Side-chain replacements in an antibody against a threonine–tRNA ligase domain

The target is the TGS domain of threonine–tRNA ligase from Mycobacterium avium (residues unprefixed): MTVPATDSWPAPIRVPAGTTAAAAVRDAGLPGRGAPDAVVVVRDASGTLRDLSWVPDTDAEVVPVA

The starting Fv and initial reference (heavy chain H:, light chain L:, each numbered sequentially): VH: DVQLVESGGGLVQPGGSRKLSCAASGFTFSDYAMHWVRQAPEKGLEWVAYISEGGSVIYYADTVKGRFTISRDNPKNTLFLQMTSLRSEDTAMYYCAREGKTGSSYNLGLDVWGAGTTVTVSS VL: DIQLTQSPASLAVSLGQRVTISCRASESVSVSGNSFLQWYQQKPGQPPKLLIYAASNLESGVPARFSGSGSGTDFSLNIHPVEEDDIAMYFCQQSFKMPLTFGGGTKLEIK

Here is the predicted structure of the unmutated complex.
Amino acid sequence: MTVPATDSWPAPIRVPAGTTAAAAVRDAGLPGRGAPDAVVVVRDASGTLRDLSWVPDTDAEVVPVA
Amino acid sequence: DVQLVESGGGLVQPGGSRKLSCAASGFTFSDYAMHWVRQAPEKGLEWVAYISEGGSVIYYADTVKGRFTISRDNPKNTLFLQMTSLRSEDTAMYYCAREGKTGSSYNLGLDVWGAGTTVTVSS
Amino acid sequence: DIQLTQSPASLAVSLGQRVTISCRASESVSVSGNSFLQWYQQKPGQPPKLLIYAASNLESGVPARFSGSGSGTDFSLNIHPVEEDDIAMYFCQQSFKMPLTFGGGTKLEIK
């Protein structure tokens, strides 16, 4: 599976309700902890930065921040 | 050379409209989120709007929400700010600014600014 | 909205001295061990110039006599030694939460 290197990245990714932002980052194929360009936080729809341990109550869209 | 050049400012009556442009050169414009920031005399710096690289994520300051529209034309390397229902308190120097990166990481600082274009709202 | 309060509002120092400018945020701008706080310099008739990003990282091309420190709600910009070229306004700015906000500025003059 190849993820396109398009102008859509960094694009919003979905964080299903009840799951961590970390899981969503991993499932999107984005660099994780220990990688040179690891995603550190995500920005939620309101524009607030959230820790990767964040678990939304409803499905959310976030923008990864490395 | 990395450069941002604003245009479209000038004198406008209250309630009027104005569209600002920001021409980018010297970098891959579509790889960078962009901002508008304004500075009124004696009021300091006020962030106005944000648009993501592809244009899918947009934020506005409450003071301009509903009146200003940020947009971008990536093939033309141009950022826009459509202003409507202008008020005297919108009088300011308007800067476009690029959100910086460190490698593939975002530093979230505004690392490149244009020289600005002045909008004066006066009856 | 996160309010940023800078102090002092202005100061005058002799060449070669140390300057410390404070920025206090109304709520934390730090998450996951990162602080989303920037410092800018603005000279008359010019746009702001980025000096420090993420509280303590020196932007490329900025002299090493500038440094930043702090976390959470309390941040400082340090200039040592102060040079003639440093006559300017200095602003802090947070990128933790929309709307992005700036401090009110600090005017630095040389005696």

Nothing here is measured in a lab: every structure and every outcome is a computed prediction.

1. L:F96Y leaves predicted affinity essentially unaltered. In CDR-L3, either ring lies against T48 and L49, while the backbone hydrogen-bonds to the L49 backbone. The added hydroxyl finds no new partner, and the reference stays.

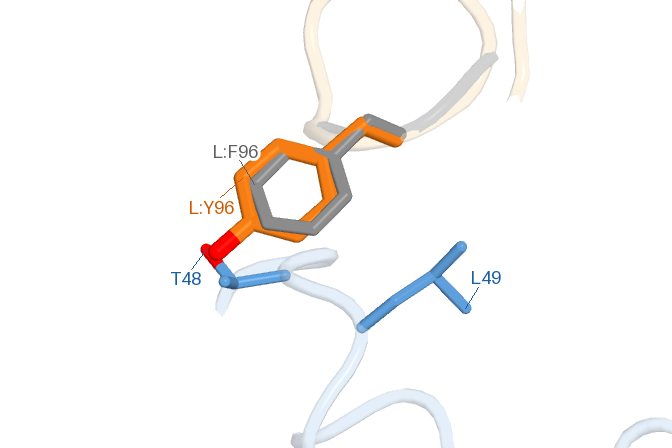
L:F96Y beside T48 and L49, with the old side chain gray, the new one orange and target residues blue. Here and below, any dashes link polar atoms that lie close in one sampled model; some don't hold up in repeat predictions, and the text doesn't count them.

2. The H:Y59N + H:L108F variant is predicted to bind less avidly than the reference and cannot be placed reliably. H:Y59 in CDR-H2 normally rests on R43 and G47 and hydrogen-bonds to the D44 backbone, while H:L108 in CDR-H3 grazes R43, L49 and V65. Losing the first ring or adding the second could be responsible.

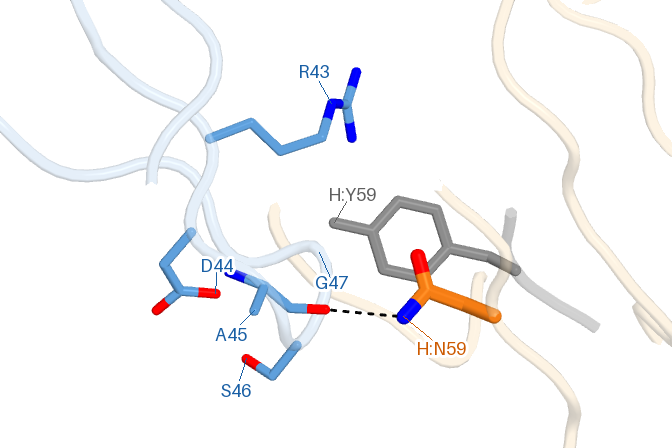
H:Y59N with the target stretch from R43 to G47.

3. The binder with H:S104Y is predicted to roughly match the reference and is not kept. Serine at this CDR-H3 position only brushes A66, and the much larger tyrosine does no more.

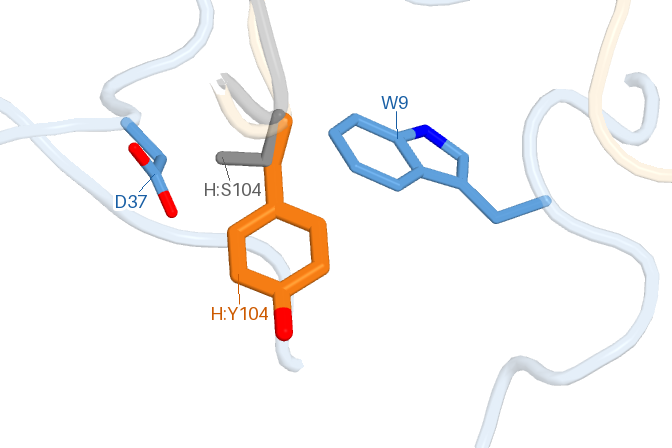
H:S104Y with target residues W9 and D37.

4. H:Y59R + L:F36E reduces modelled target engagement, leaving no dependable pose. Two aromatic contacts give way to charged groups: H:Y59 on R43 and G47, and L:F36 of CDR-L1 on V41 and L49. Arginine might repel R43, and glutamate is a poor partner for greasy side chains, but the effects cannot be separated.

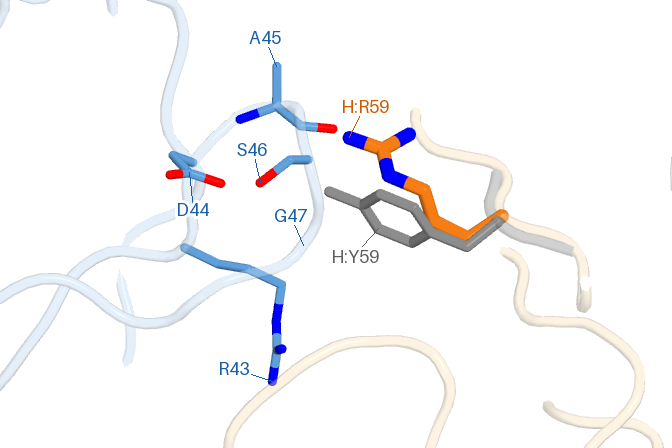
H:Y59R near R43 to G47, with the variant overlaid on the reference pose.

5. Carrying L:F96Y + L:M98V, the binder forms a predicted interaction about as strong as the reference's. L:Y96 behaves as before. The shorter L:V98 loses methionine's contact with R43 but still touches G47 and keeps their backbone hydrogen bond. Elsewhere, H:Y106 gains a backbone hydrogen bond with A66. Methionine seems dispensable here, but neither replacement is adopted.

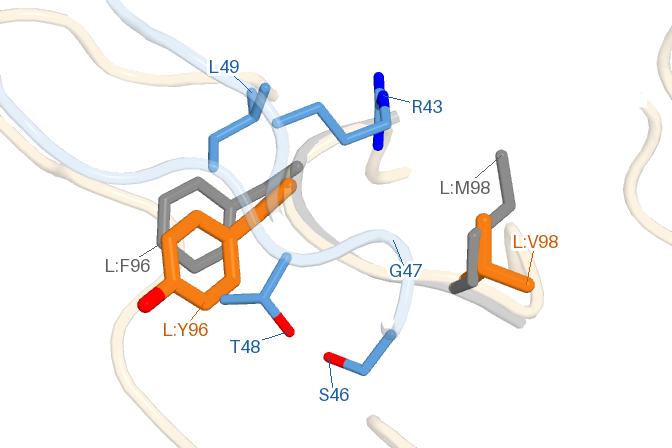
L:F96Y + L:M98V with R43 and the stretch from S46 to L49.

6. With H:L108W, predicted affinity is compromised, and no trustworthy pose emerges. Leucine makes only glancing contact with R43, L49 and V65, which might suggest room to grow. This single replacement argues that the space does not accommodate a bulky indole.

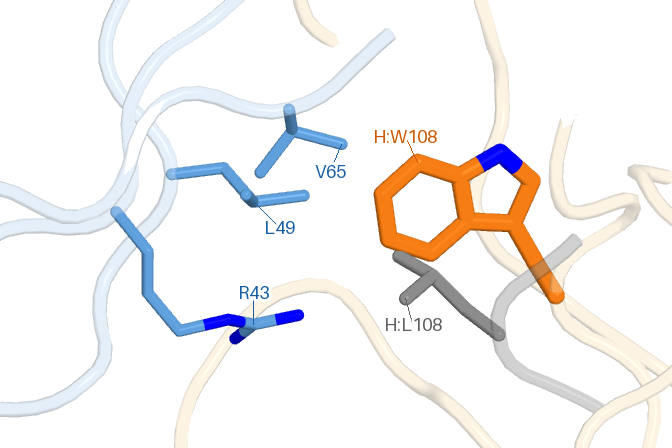
H:L108W with target residues R43, L49 and V65.

7. The H:S104N + L:M98E variant is expected to bind more weakly than the reference, and its placement is uncertain. H:S104 is marginal and tolerates tyrosine, so suspicion leans toward L:E98. It puts a charge where methionine lies against R43 and G47, and the nearby arginine is no guarantee of a salt bridge. Neither replacement is tested alone, however.

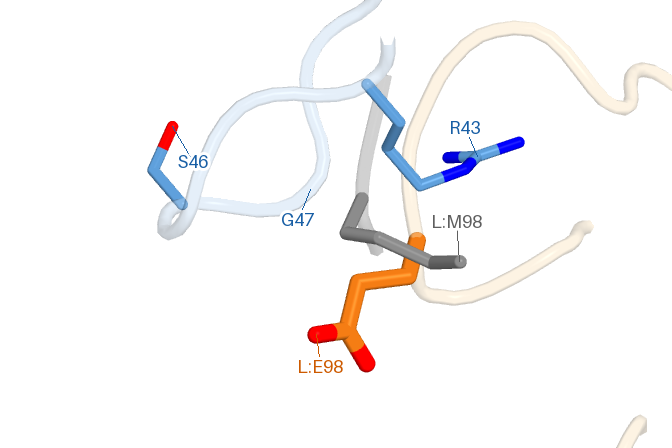
L:M98E with target residues R43, S46 and G47.

8. The binder with L:N34I + L:K97T is predicted to outbind the reference and takes its place. In CDR-L3, lysine simply leans on T48, whereas threonine keeps that contact and adds a hydrogen bond. L:I34 in CDR-L1 only skims V40, as asparagine does. The new bond is a plausible explanation, although the gain belongs to the pair.

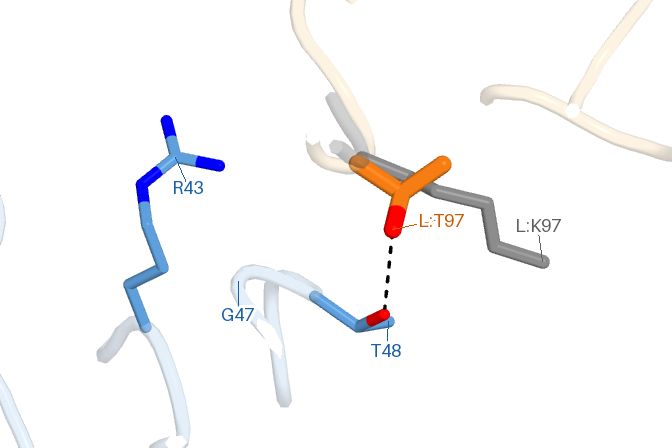
L:K97T with target residues R43, G47 and T48.

9. H:S104D + L:T97Q lowers computed engagement relative to the new reference. L:Q97 still hydrogen-bonds to T48 but lacks threonine's snug contact, hinting that the bond alone is not enough. H:S104 grazes D37 in the reference, while H:D104 has no stable contact, possibly because the two acids repel.

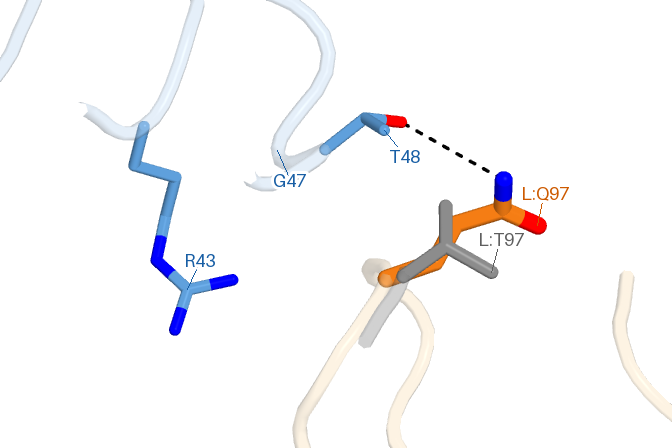
L:T97Q with target residues R43, G47 and T48.

10. Carrying H:L108I + L:T97I, the binder forms a far weaker predicted interaction, with no reliable pose. L:I97 is branched like threonine but has no hydroxyl to offer T48. H:L108 sits against V65 in the reference, and isoleucine moves its branch closer to the backbone, which may spoil that fit. Either or both could matter.

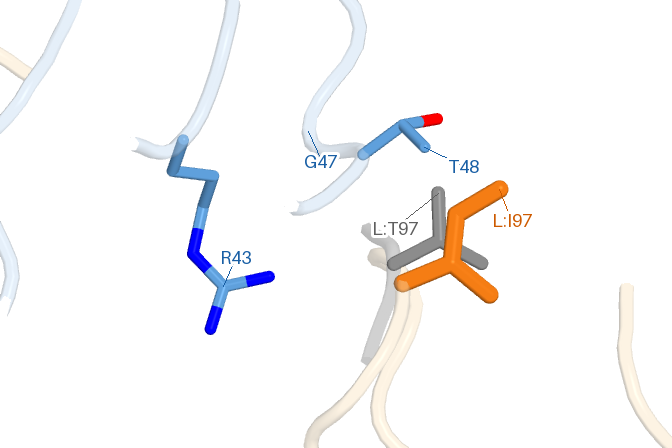
L:T97I with target residues R43, G47 and T48.

11. For H:S52A + H:Y59F, predicted affinity improves, and this variant becomes the reference. H:F59 gives up the hydrogen bond to the D44 backbone but adds A45 and S46 to its contacts with R43 and G47. The ring may settle more fully against this turn without its hydroxyl. Position H:52 has no lasting target contact as serine or alanine, though an indirect contribution through CDR-H2 remains possible.

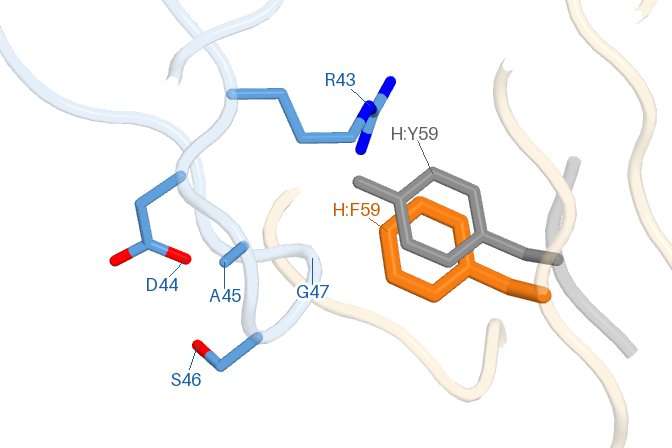
H:Y59F with the target stretch from R43 to G47.

12. The H:L108V variant is expected to bind less avidly than the reference. Leucine reaches V65, while the shorter valine holds no steady contact with the target. Taken with the tryptophan result, this suggests a site that is particular about size and shape, beyond simply being hydrophobic.

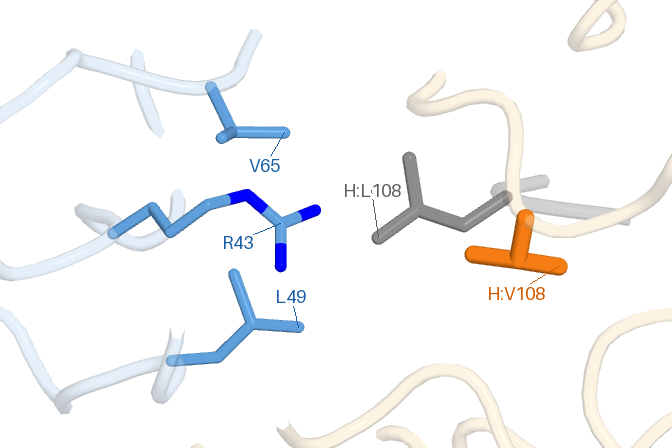
H:L108V with target residues R43, L49 and V65.

13. The binder with H:Y106V is predicted to outperform the reference and replaces it. Tyrosine in this part of CDR-H3 contacts V40, while valine contacts both V40 and A66. On the other chain, L:V31 picks up L49. A compact hydrophobic side chain probably lets the loop nestle closer to these small nonpolar residues.

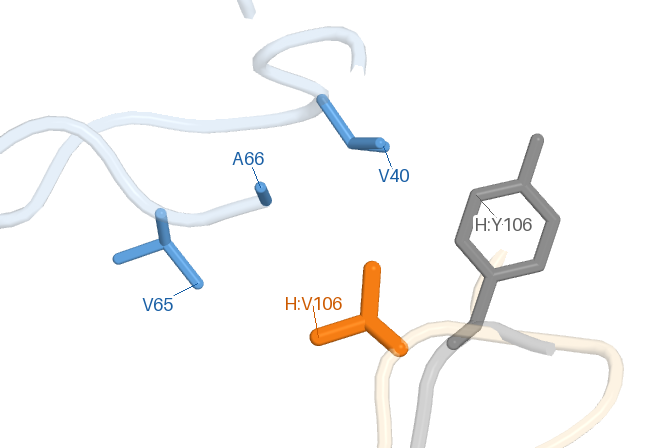
H:Y106V with target residues V40, V65 and A66.

14. H:G54S + L:F36Y sharply reduces modelled engagement. H:G54 in CDR-H2 hardly reaches S8, whereas H:S54 touches P10 and hydrogen-bonds to its backbone. H:S56 also bonds to that backbone, the L:S95 backbone bonds to R43, and L:M98 contacts R43. However, L:Y36 keeps only L49, losing V41, and L:V31 loses L49. The new bonds apparently cannot offset disturbed hydrophobic packing, though losing a flexible glycine may also be costly.

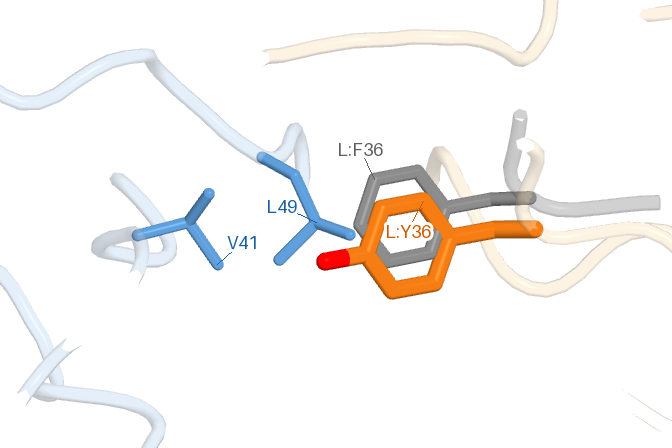
L:F36Y with target residues V41 and L49.

15. Carrying L:F36M + L:S95N, the binder forms a weaker predicted interaction than the reference. L:M36 retains L49 but loses V41, even as L:V31 gains V41 and L:M98 gains R43. L:N95 in CDR-L3, like serine, only brushes R43 and L49. Flexible methionine may cover the hydrophobic patch less well than phenylalanine, but the asparagine could share the blame.

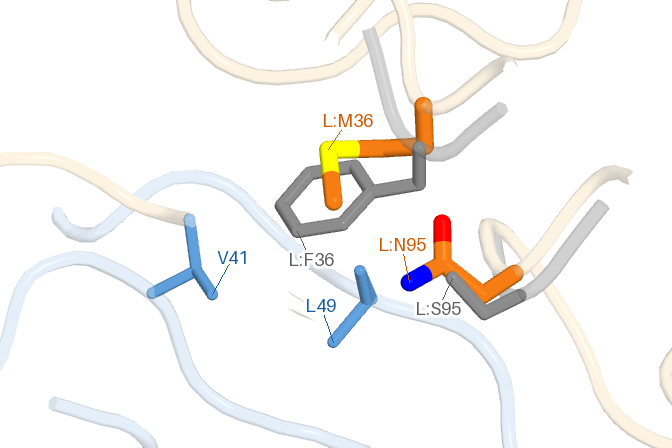
L:F36M + L:S95N with target residues V41 and L49.

The best design overall is variant 13, which carries H:S52A + H:Y59F + H:Y106V + L:N34I + L:K97T. It has a confidently modelled interface and is predicted to bind far better than the start.

Its sequence is: VH: DVQLVESGGGLVQPGGSRKLSCAASGFTFSDYAMHWVRQAPEKGLEWVAYIAEGGSVIFYADTVKGRFTISRDNPKNTLFLQMTSLRSEDTAMYYCAREGKTGSSVNLGLDVWGAGTTVTVSS VL: DIQLTQSPASLAVSLGQRVTISCRASESVSVSGISFLQWYQQKPGQPPKLLIYAASNLESGVPARFSGSGSGTDFSLNIHPVEEDDIAMYFCQQSFTMPLTFGGGTKLEIK

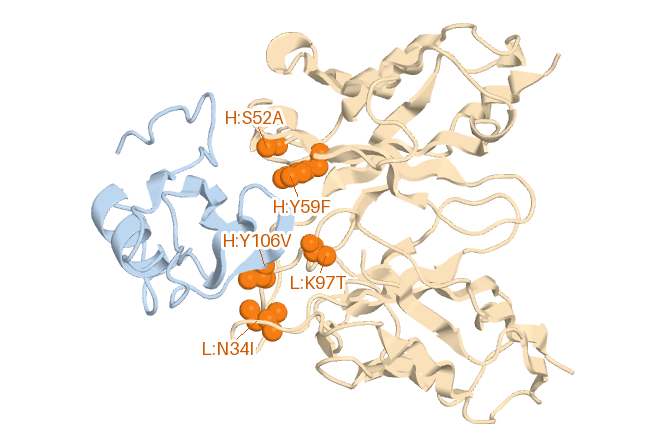
The final complex, with the target pale blue, the binder pale orange and side chains that differ from the start as orange spheres.

The predictions favor a binder that pairs its backbone with the target's G47–L49 strand, here through L:F96 and L:M98. Position L:96 accepts phenylalanine or tyrosine, and L:98 appears to accept valine. Between them, L:97 seems best as threonine, which both touches and hydrogen-bonds to T48.

Around that strand, the models favor well-fitted nonpolar side chains: phenylalanine at H:59 against R43 and A45–G47, phenylalanine at L:36 across V41 and L49, valine at H:106 against V40 and A66, and leucine at H:108 on V65. Four more contributors are never varied: H:E53 on P10, H:V57 on P12 and V63, L:V31 along L49–D51, and L:S32 hydrogen-bonded to D51.

The predictions argue against making H:108 larger or smaller. With less certainty, since the evidence comes from paired replacements, they also disfavor removing the ring at H:59, replacing L:F36 or L:T97, and putting glutamate at L:98. Extra hydrogen bonds are not expected to pay if they come at the cost of packing on V41 and L49.